# Tuning a nanobody against a Rhodospirillales STAS domain

The surface this nanobody covers is made of helices and their neighbouring loops, with a mix of hydrophobic, polar and acidic side chains. It belongs to a STAS domain-containing protein from Rhodospirillales. All structures and outcomes here are model predictions, and none has been tested experimentally.

Target sequence: MKYQVSEKGNTATARISGQMTFSDRGEVSGLALALTRGNLPEIVVDLSAVEYIDSAGLGVLLILREAAQEKGRTITLTGMTGSVKEVLDLACFDTLFTFKS

Starting nanobody: QVQLQESGGGLVQAGGSLRLSCAASGTIDNIIAMGWYRQAPGKEREFVATISIFGGTIYADSVKGRFTISRDNAKNTVYLQMNSLKPEDTAVYYCAVIRFGPRRRSRPKRYWGQGTQVTVSS

A model of the two together, with the target as the first chain:
Amino acid sequence: MKYQVSEKGNTATARISGQMTFSDRGEVSGLALALTRGNLPEIVVDLSAVEYIDSAGLGVLLILREAAQEKGRTITLTGMTGSVKEVLDLACFDTLFTFKS
Amino acid sequence: QVQLQESGGGLVQAGGSLRLSCAASGTIDNIIAMGWYRQAPGKEREFVATISIFGGTIYADSVKGRFTISRDNAKNTVYLQMNSLKPEDTAVYYCAVIRFGPRRRSRPKRYWGQGTQVTVSS
């Protein structure tokens, strides 16, 4: 996967692109740090450019959720469509994350 | 190929309890959720409960507060504890597993067990 982190107002946003298929990424620790080091209260993960996600990719999202929770931050998933939306729905991620269309 | 073996069905009086089990074997990598559906005679199969491998649970409104879904990751087994059973709960209960198929970039698919009968007498 590729990602870009930006900060605006009270929100740190990660825009993820490509495929989310790798379970043990050195990149996920860096992404979690980049999203949380700015001390912003809101974290958004934008999945609109994600082409495909599997069980390993779901694990990445859960690591980000735990990192946000450890620092008392909110985390929202946005932009999911097509197969990504289907996978998140089947995994019951709406019980674990806030979804925003 | 994933194989599902259900057990724990039977006949019980209204107000009673049953615990269903479903063990998944064979190709069990890439499972993302396990759950239960049910089908009464002459009716469509309906959702009962699901649990993701990540711990999220969803219940049908008709069973909330009475049924509890749980999972044993070491055994790849899902359980459905059914309390305060009613005659309306009478159905064949099907285990379902949602997993990615063996092909790269496959969509997740639902795989079904053969079902176990639950009969609740008044």

Each variant is built on, and compared with, the best design so far, which I call the template. Numbering runs sequentially along each chain rather than following an antibody scheme, and CDR1, CDR2 and CDR3 are the nanobody's binding loops.

## 1. Threonine 50 to isoleucine, serine 52 to aspartate, phenylalanine 100 to aspartate

In CDR2, Thr50 grazes target Cys92, while Ser52 hydrogen-bonds to the Ala91 backbone and rests against Ala91 and Cys92. In CDR3, Phe100 contacts target Asp54 and Val87. In this variant, the binder's predicted hold on the target is weaker.

No reliable pose emerges. Putting negative charges beside a backbone and an acidic residue could be costly, but no single mutation can be blamed.

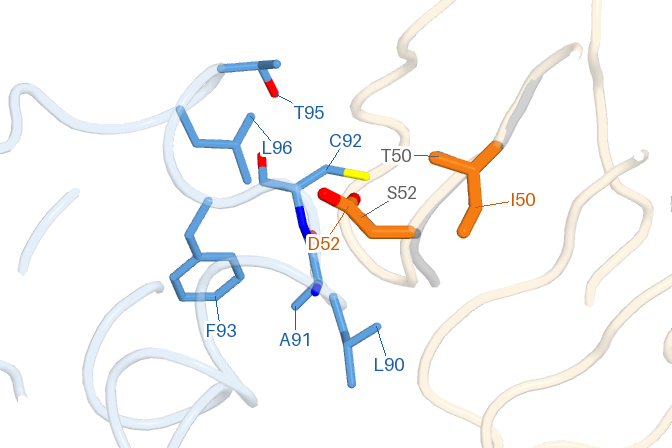
Serine 52 to aspartate and threonine 50 to isoleucine, overlaid on the template's pose near Ala91 and Cys92, with old side chains gray, new ones orange and target residues blue. These views use one predicted model apiece and draw its polar contacts as dashes; some don't hold up in repeat predictions, and the text doesn't count them.

## 2. Isoleucine 32 to methionine, glycine 56 to threonine

Ile32 in CDR1 lightly touches target Ser55, Leu58, Val87, Leu90 and Ala91, and Gly56 in CDR2 skims Cys92, Thr95 and Leu96. This variant is predicted to be a worse binder than the template.

The model cannot place it with confidence, so there are no contacts to explain the loss.

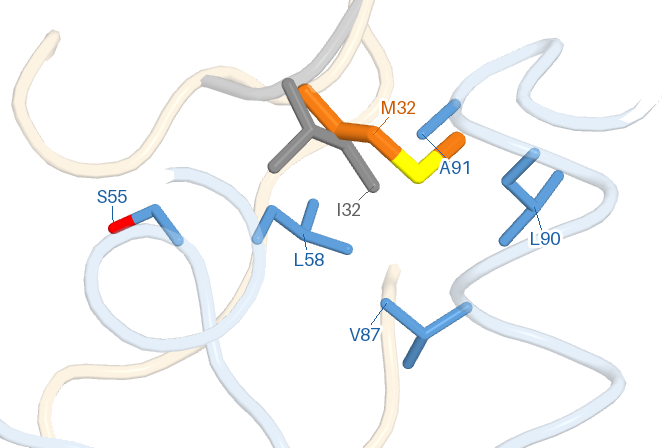
Isoleucine 32 to methionine, overlaid on the template's pose near target Leu58, Val87 and Leu90.

## 3. Serine 52 to glutamate, glycine 56 to glutamate

Binder Ser52 bonds to the target's Ala91 backbone, and Gly56 lies near Cys92, Thr95 and Leu96. Introducing the two glutamates is expected to lower binding.

Again the pose is uncertain. This largely nonpolar patch may offer too little compensation for stripping water from two carboxylates.

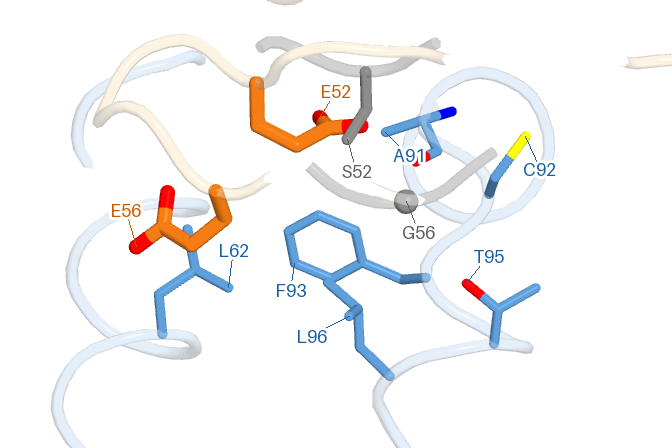
Serine 52 and glycine 56 to glutamate, with target Ala91, Cys92, Thr95 and Leu96.

## 4. Arginine 104 to proline

Arg104 in CDR3 only brushes target Gln19. Set against the template, the proline variant is modelled as a roughly equivalent binder.

Pro104 makes no persistent contact, and the arginine probably had little to lose. The starting design remains the template.

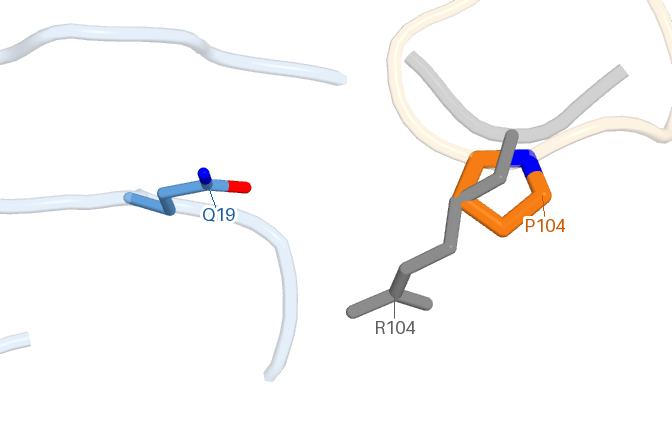
Arginine 104 to proline, with target Gln19.

## 5. Isoleucine 98 to leucine

Ile98 in CDR3 sits against target Leu90. Here's what leucine does to this binder: it lowers predicted affinity.

No dependable pose is found. The two side chains are isomers, so the result suggests that shape matters here as well as hydrophobicity.

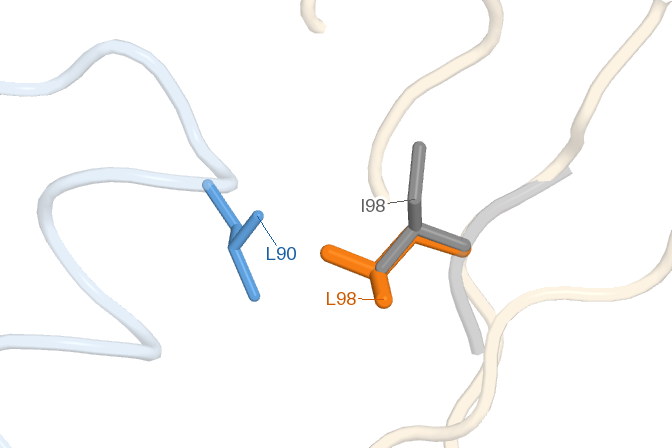
Isoleucine 98 to leucine, with target Leu90.

## 6. Arginine 107 to proline

Arg107 in CDR3 makes glancing contact with target Glu86. The computed verdict on proline is strongly stabilizing for binding, and this variant becomes the template.

Pro107 itself only grazes target Ser83 and Glu86, but the interface shifts around it. Binder Ile32 now packs against Leu90, and Phe100 gains target Ile53 and Leu58, while binder Arg105 and Ser106 lose their packing and backbone hydrogen bond, respectively, with Tyr52. Proline restricts the backbone, so it may favor a loop shape that seats Phe100 better.

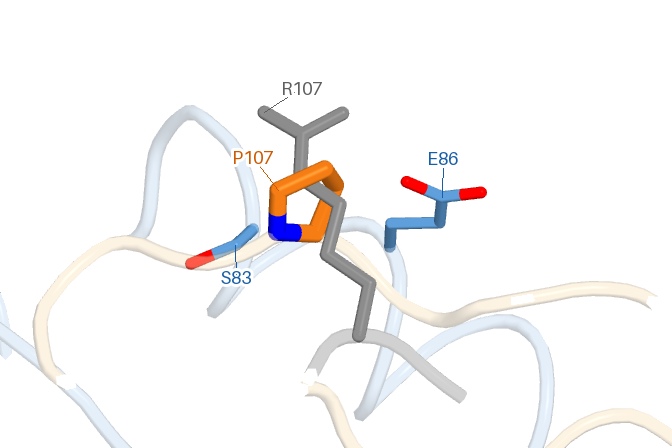
Arginine 107 to proline, with target Ser83 and Glu86.

## 7. Arginine 105 to glycine

In the new template, binder Arg105 meets target Glu51 through packing, a salt bridge and a hydrogen bond between backbones. In the glycine variant, the predicted hold on the target is about unchanged.

Gly105 merely skims target Glu51, Tyr52 and Ser83. The arginine's contacts apparently add little net benefit, perhaps because water competes for them. The template keeps Arg105.

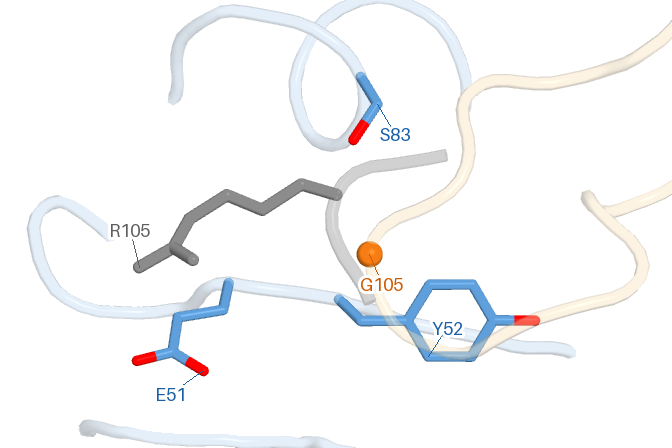
Arginine 105 to glycine, with target Glu51, Tyr52 and Ser83.

## 8. Isoleucine 98 to threonine, serine 106 to asparagine

Binder Ile98 leans on target Leu90, and Ser106 lightly touches Tyr52 and Ser83. This variant is predicted to be a far worse binder than the template.

Thr98 still meets Leu90, and Asn106 has no stable contact. Binder Phe54 loses its packing with Ala91, and Arg110 its salt bridge to Glu86. A smaller, polar threonine may partner Leu90 poorly, which fits the sensitivity seen in variant 5, though the asparagine could also contribute.

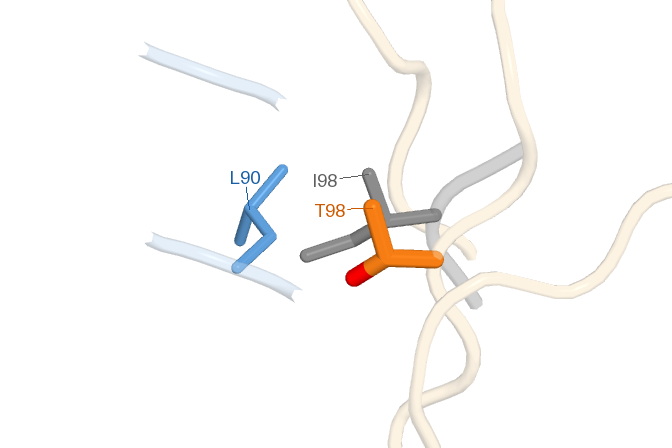
Isoleucine 98 to threonine, with target Leu90.

## 9. Serine 52 to alanine, proline 102 to arginine

Binder Ser52 packs against target Ala91 and bonds to its backbone, while Pro102 in CDR3 has no lasting target contact. Introducing both mutations is expected to raise binding, and both enter the template.

Ala52 keeps the packing without the hydrogen bond, Arg102 finds no steady partner, and binder Phe54 loses its packing with Ala91. A methyl group may suit this nonpolar spot, but a change in CDR3 flexibility or charge could equally explain the gain.

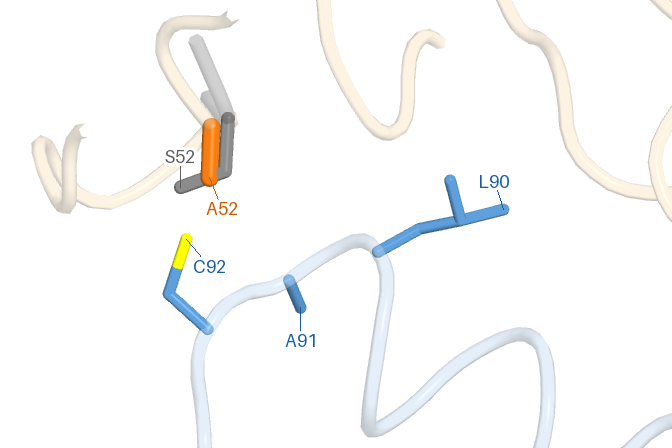
Serine 52 to alanine, with target Leu90, Ala91 and Cys92.

## 10. Glycine 56 to leucine

Binder Gly56 now just brushes target Cys92. Set against the template, the leucine variant is a roughly equivalent binder in the model, and it is not carried forward.

Leu56 packs against target Cys92 and Leu96, and binder Ile53 settles against Ser55. There seems to be room for a larger side chain, though extra contact does not guarantee a gain.

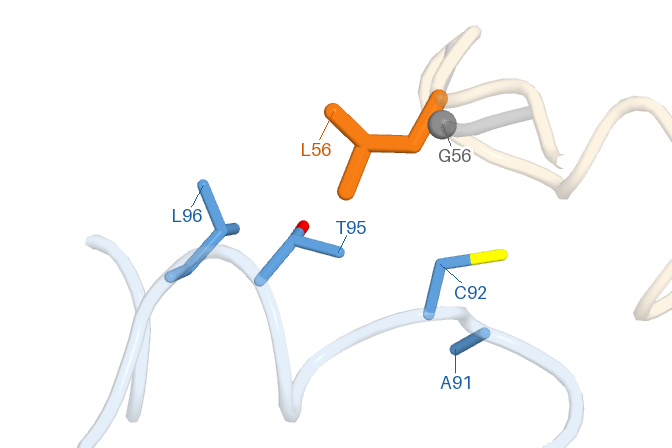
Glycine 56 to leucine, with target Cys92, Thr95 and Leu96.

## 11. Proline 108 to phenylalanine

Pro108 in CDR3 nestles against Glu86, Val87 and Leu90 on a target helix. Here's what phenylalanine does: it sharply lowers predicted affinity.

The model settles on no trustworthy pose. The aromatic ring may be too bulky for this spot, and the loop also loses proline's backbone constraint.

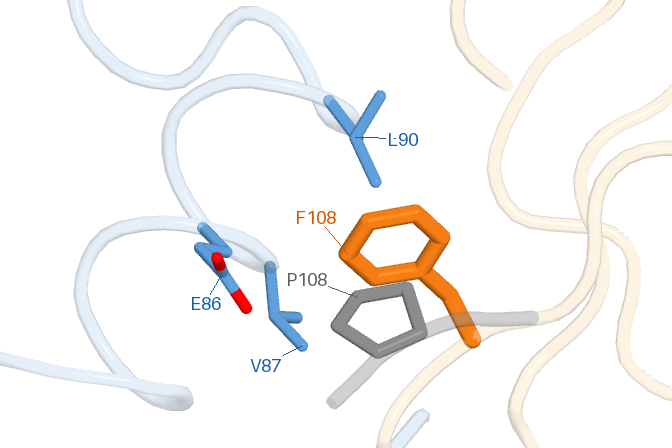
Proline 108 to phenylalanine, with target Glu86, Val87 and Leu90.

## 12. Isoleucine 53 to leucine, arginine 110 to glutamine

The binder's Ile53, in CDR2, grazes target Ser55, and Arg110 in CDR3 forms a salt bridge with Glu86. The computed verdict on this pair is strongly destabilizing for binding.

Leu53 packs against Ser55 and binder Ile32 gains Val87, but Gln110 has no persistent contact. Leaving position 110 without a partner may hurt, as may the altered branching at 53, and this variant cannot separate the two.

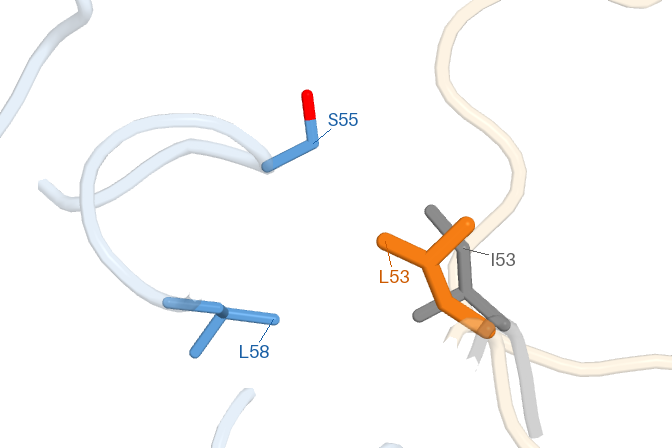
Isoleucine 53 to leucine, with target Ser55 and Leu58.

## 13. Proline 108 to arginine

Binder Pro108 rests on target Glu86, Val87 and Leu90. In the arginine variant, the predicted hold on the target is much weaker.

Arg108 contacts Glu86 and Leu90 and forms a salt bridge with Glu86, but no longer packs against Val87. Binder Arg110 loses its own bridge to Glu86, and Arg105 its backbone bond to Glu51. New contacts from binder Asn30 to Ser55 and Pro107 to Ser83 do not compensate. Together with the phenylalanine result, this suggests that the site needs proline's compact, rigid ring.

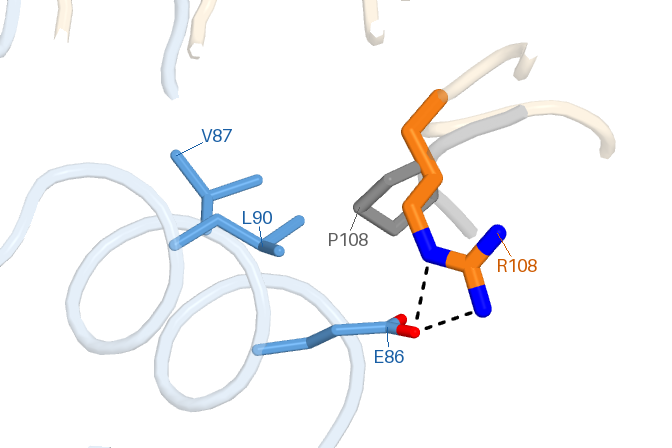
Proline 108 to arginine, with target Glu86, Val87 and Leu90.

## 14. Isoleucine 58 to arginine

Ile58 in CDR2 lies against target Cys92. The arginine variant is predicted to be a better binder than the template, and it takes over that role.

Arg58 keeps the Cys92 contact, adding a hydrogen bond to the target's Asp89 backbone and a salt bridge with Asp94. Binder Ile32 also gains Val87. Arginine probably suits this position because its hydrocarbon stem preserves packing while its charged tip reaches partners that isoleucine cannot use.

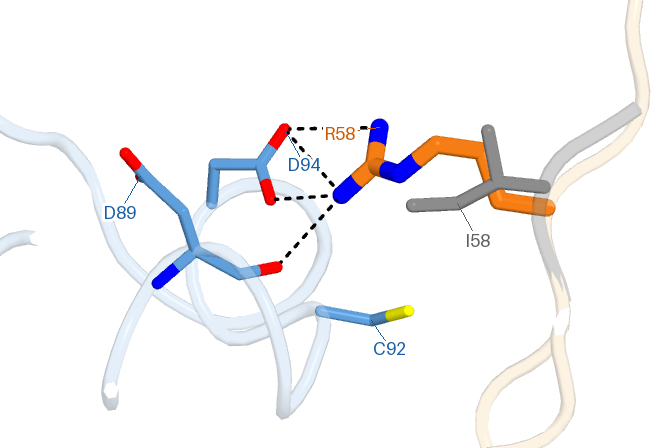
Isoleucine 58 to arginine, with target Asp89, Cys92 and Asp94.

## 15. Arginine 104 to proline

In the current template, binder Arg104 packs against target Glu51. Introducing proline is expected to leave binding essentially intact, and the template stays as it is.

Pro104 lightly touches target Gln19, Glu51 and Tyr52. As in variant 4, the arginine appears dispensable.

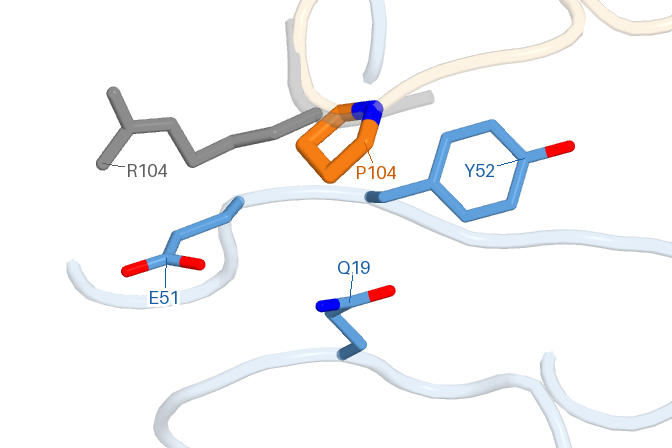
Arginine 104 to proline, with target Gln19, Glu51 and Tyr52.

## 16. Glycine 56 to leucine, arginine 104 to proline, arginine 110 to tyrosine

Binder Gly56 skims target Cys92, Arg104 rests on Glu51, and Arg110 bridges to Glu86. Set against the template, this variant is modelled as a stronger binder, and all three mutations are carried forward.

Leu56 packs against target Cys92 and Leu96, Pro104 meets Gln19, and Tyr110 brushes Glu86 and Leu90. Binder Ile32 loses its packing with Val87 and Ala91. The first two mutations were each about neutral alone, but tyrosine is untested by itself, so the gain may come from it or from the combination. The Glu86 salt bridge is evidently not essential here.

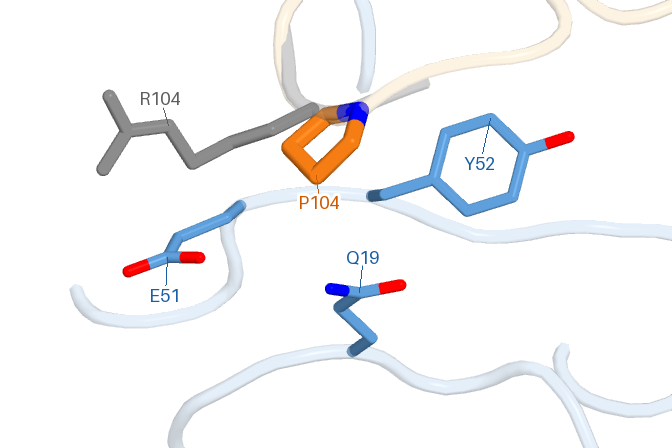
Arginine 104 to proline, shown with target Gln19, Glu51 and Tyr52.

## 17. Alanine 52 to isoleucine, leucine 56 to valine, phenylalanine 100 to asparagine

Binder Ala52 contacts target Ala91, Leu56 covers Cys92 and Leu96, and Phe100 spans the target's Ile53, Asp54, Ser55, Leu58 and Val87. The computed verdict on these mutations is strongly destabilizing for binding.

No reliable pose remains. Losing the broad aromatic contact is a plausible cause, although crowding at 52 or shorter reach at 56 could contribute.

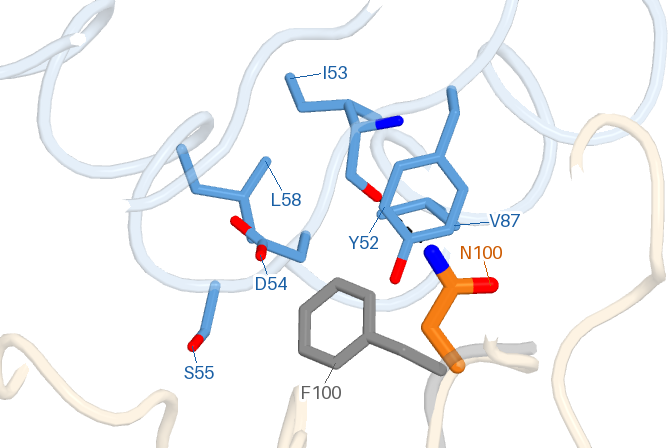
Phenylalanine 100 to asparagine, with target Ile53, Asp54, Ser55, Leu58 and Val87.

## What this target wants from a binder

The best design is variant 16, which has a confidently modelled interface and is predicted to bind far better than the start. Its new residues are Ala52, Leu56, Arg58, Arg102, Pro104, Pro107 and Tyr110.

Final sequence: QVQLQESGGGLVQAGGSLRLSCAASGTIDNIIAMGWYRQAPGKEREFVATIAIFGLTRYADSVKGRFTISRDNAKNTVYLQMNSLKPEDTAVYYCAVIRFGRRPRSPPKYYWGQGTQVTVSS

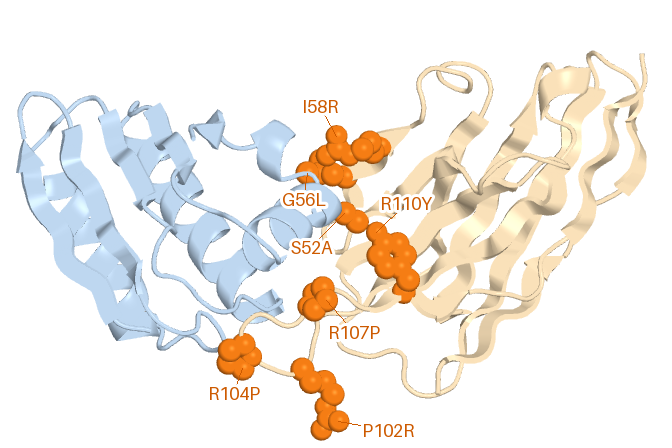
The whole final complex, with the target pale blue, the binder pale orange and side chains that differ from the start as orange spheres.

The predictions favor closely fitted hydrophobic side chains over the target's helices. Binder Ile32, Ile98 and Pro108 gather around target Leu90, Phe54 covers Leu58, Leu62 and Phe93, and Phe100 reaches from target Ile53 to Val87. Proline at binder position 107 gives the largest predicted gain, probably by shaping CDR3.

In CDR2, the predictions favor a small residue at 52 facing target Ala91, and arginine at 58 reaching Asp89 and Asp94. Position 56 accepts leucine, while the arginines at 104 and 105 in CDR3 appear replaceable.

They argue against leucine at binder position 98 and bulky replacements for Pro108. With less certainty, because these mutations come only in combinations, they also disfavor acidic or large residues at 52, threonine at 98, and small polar or acidic substitutes for Phe100.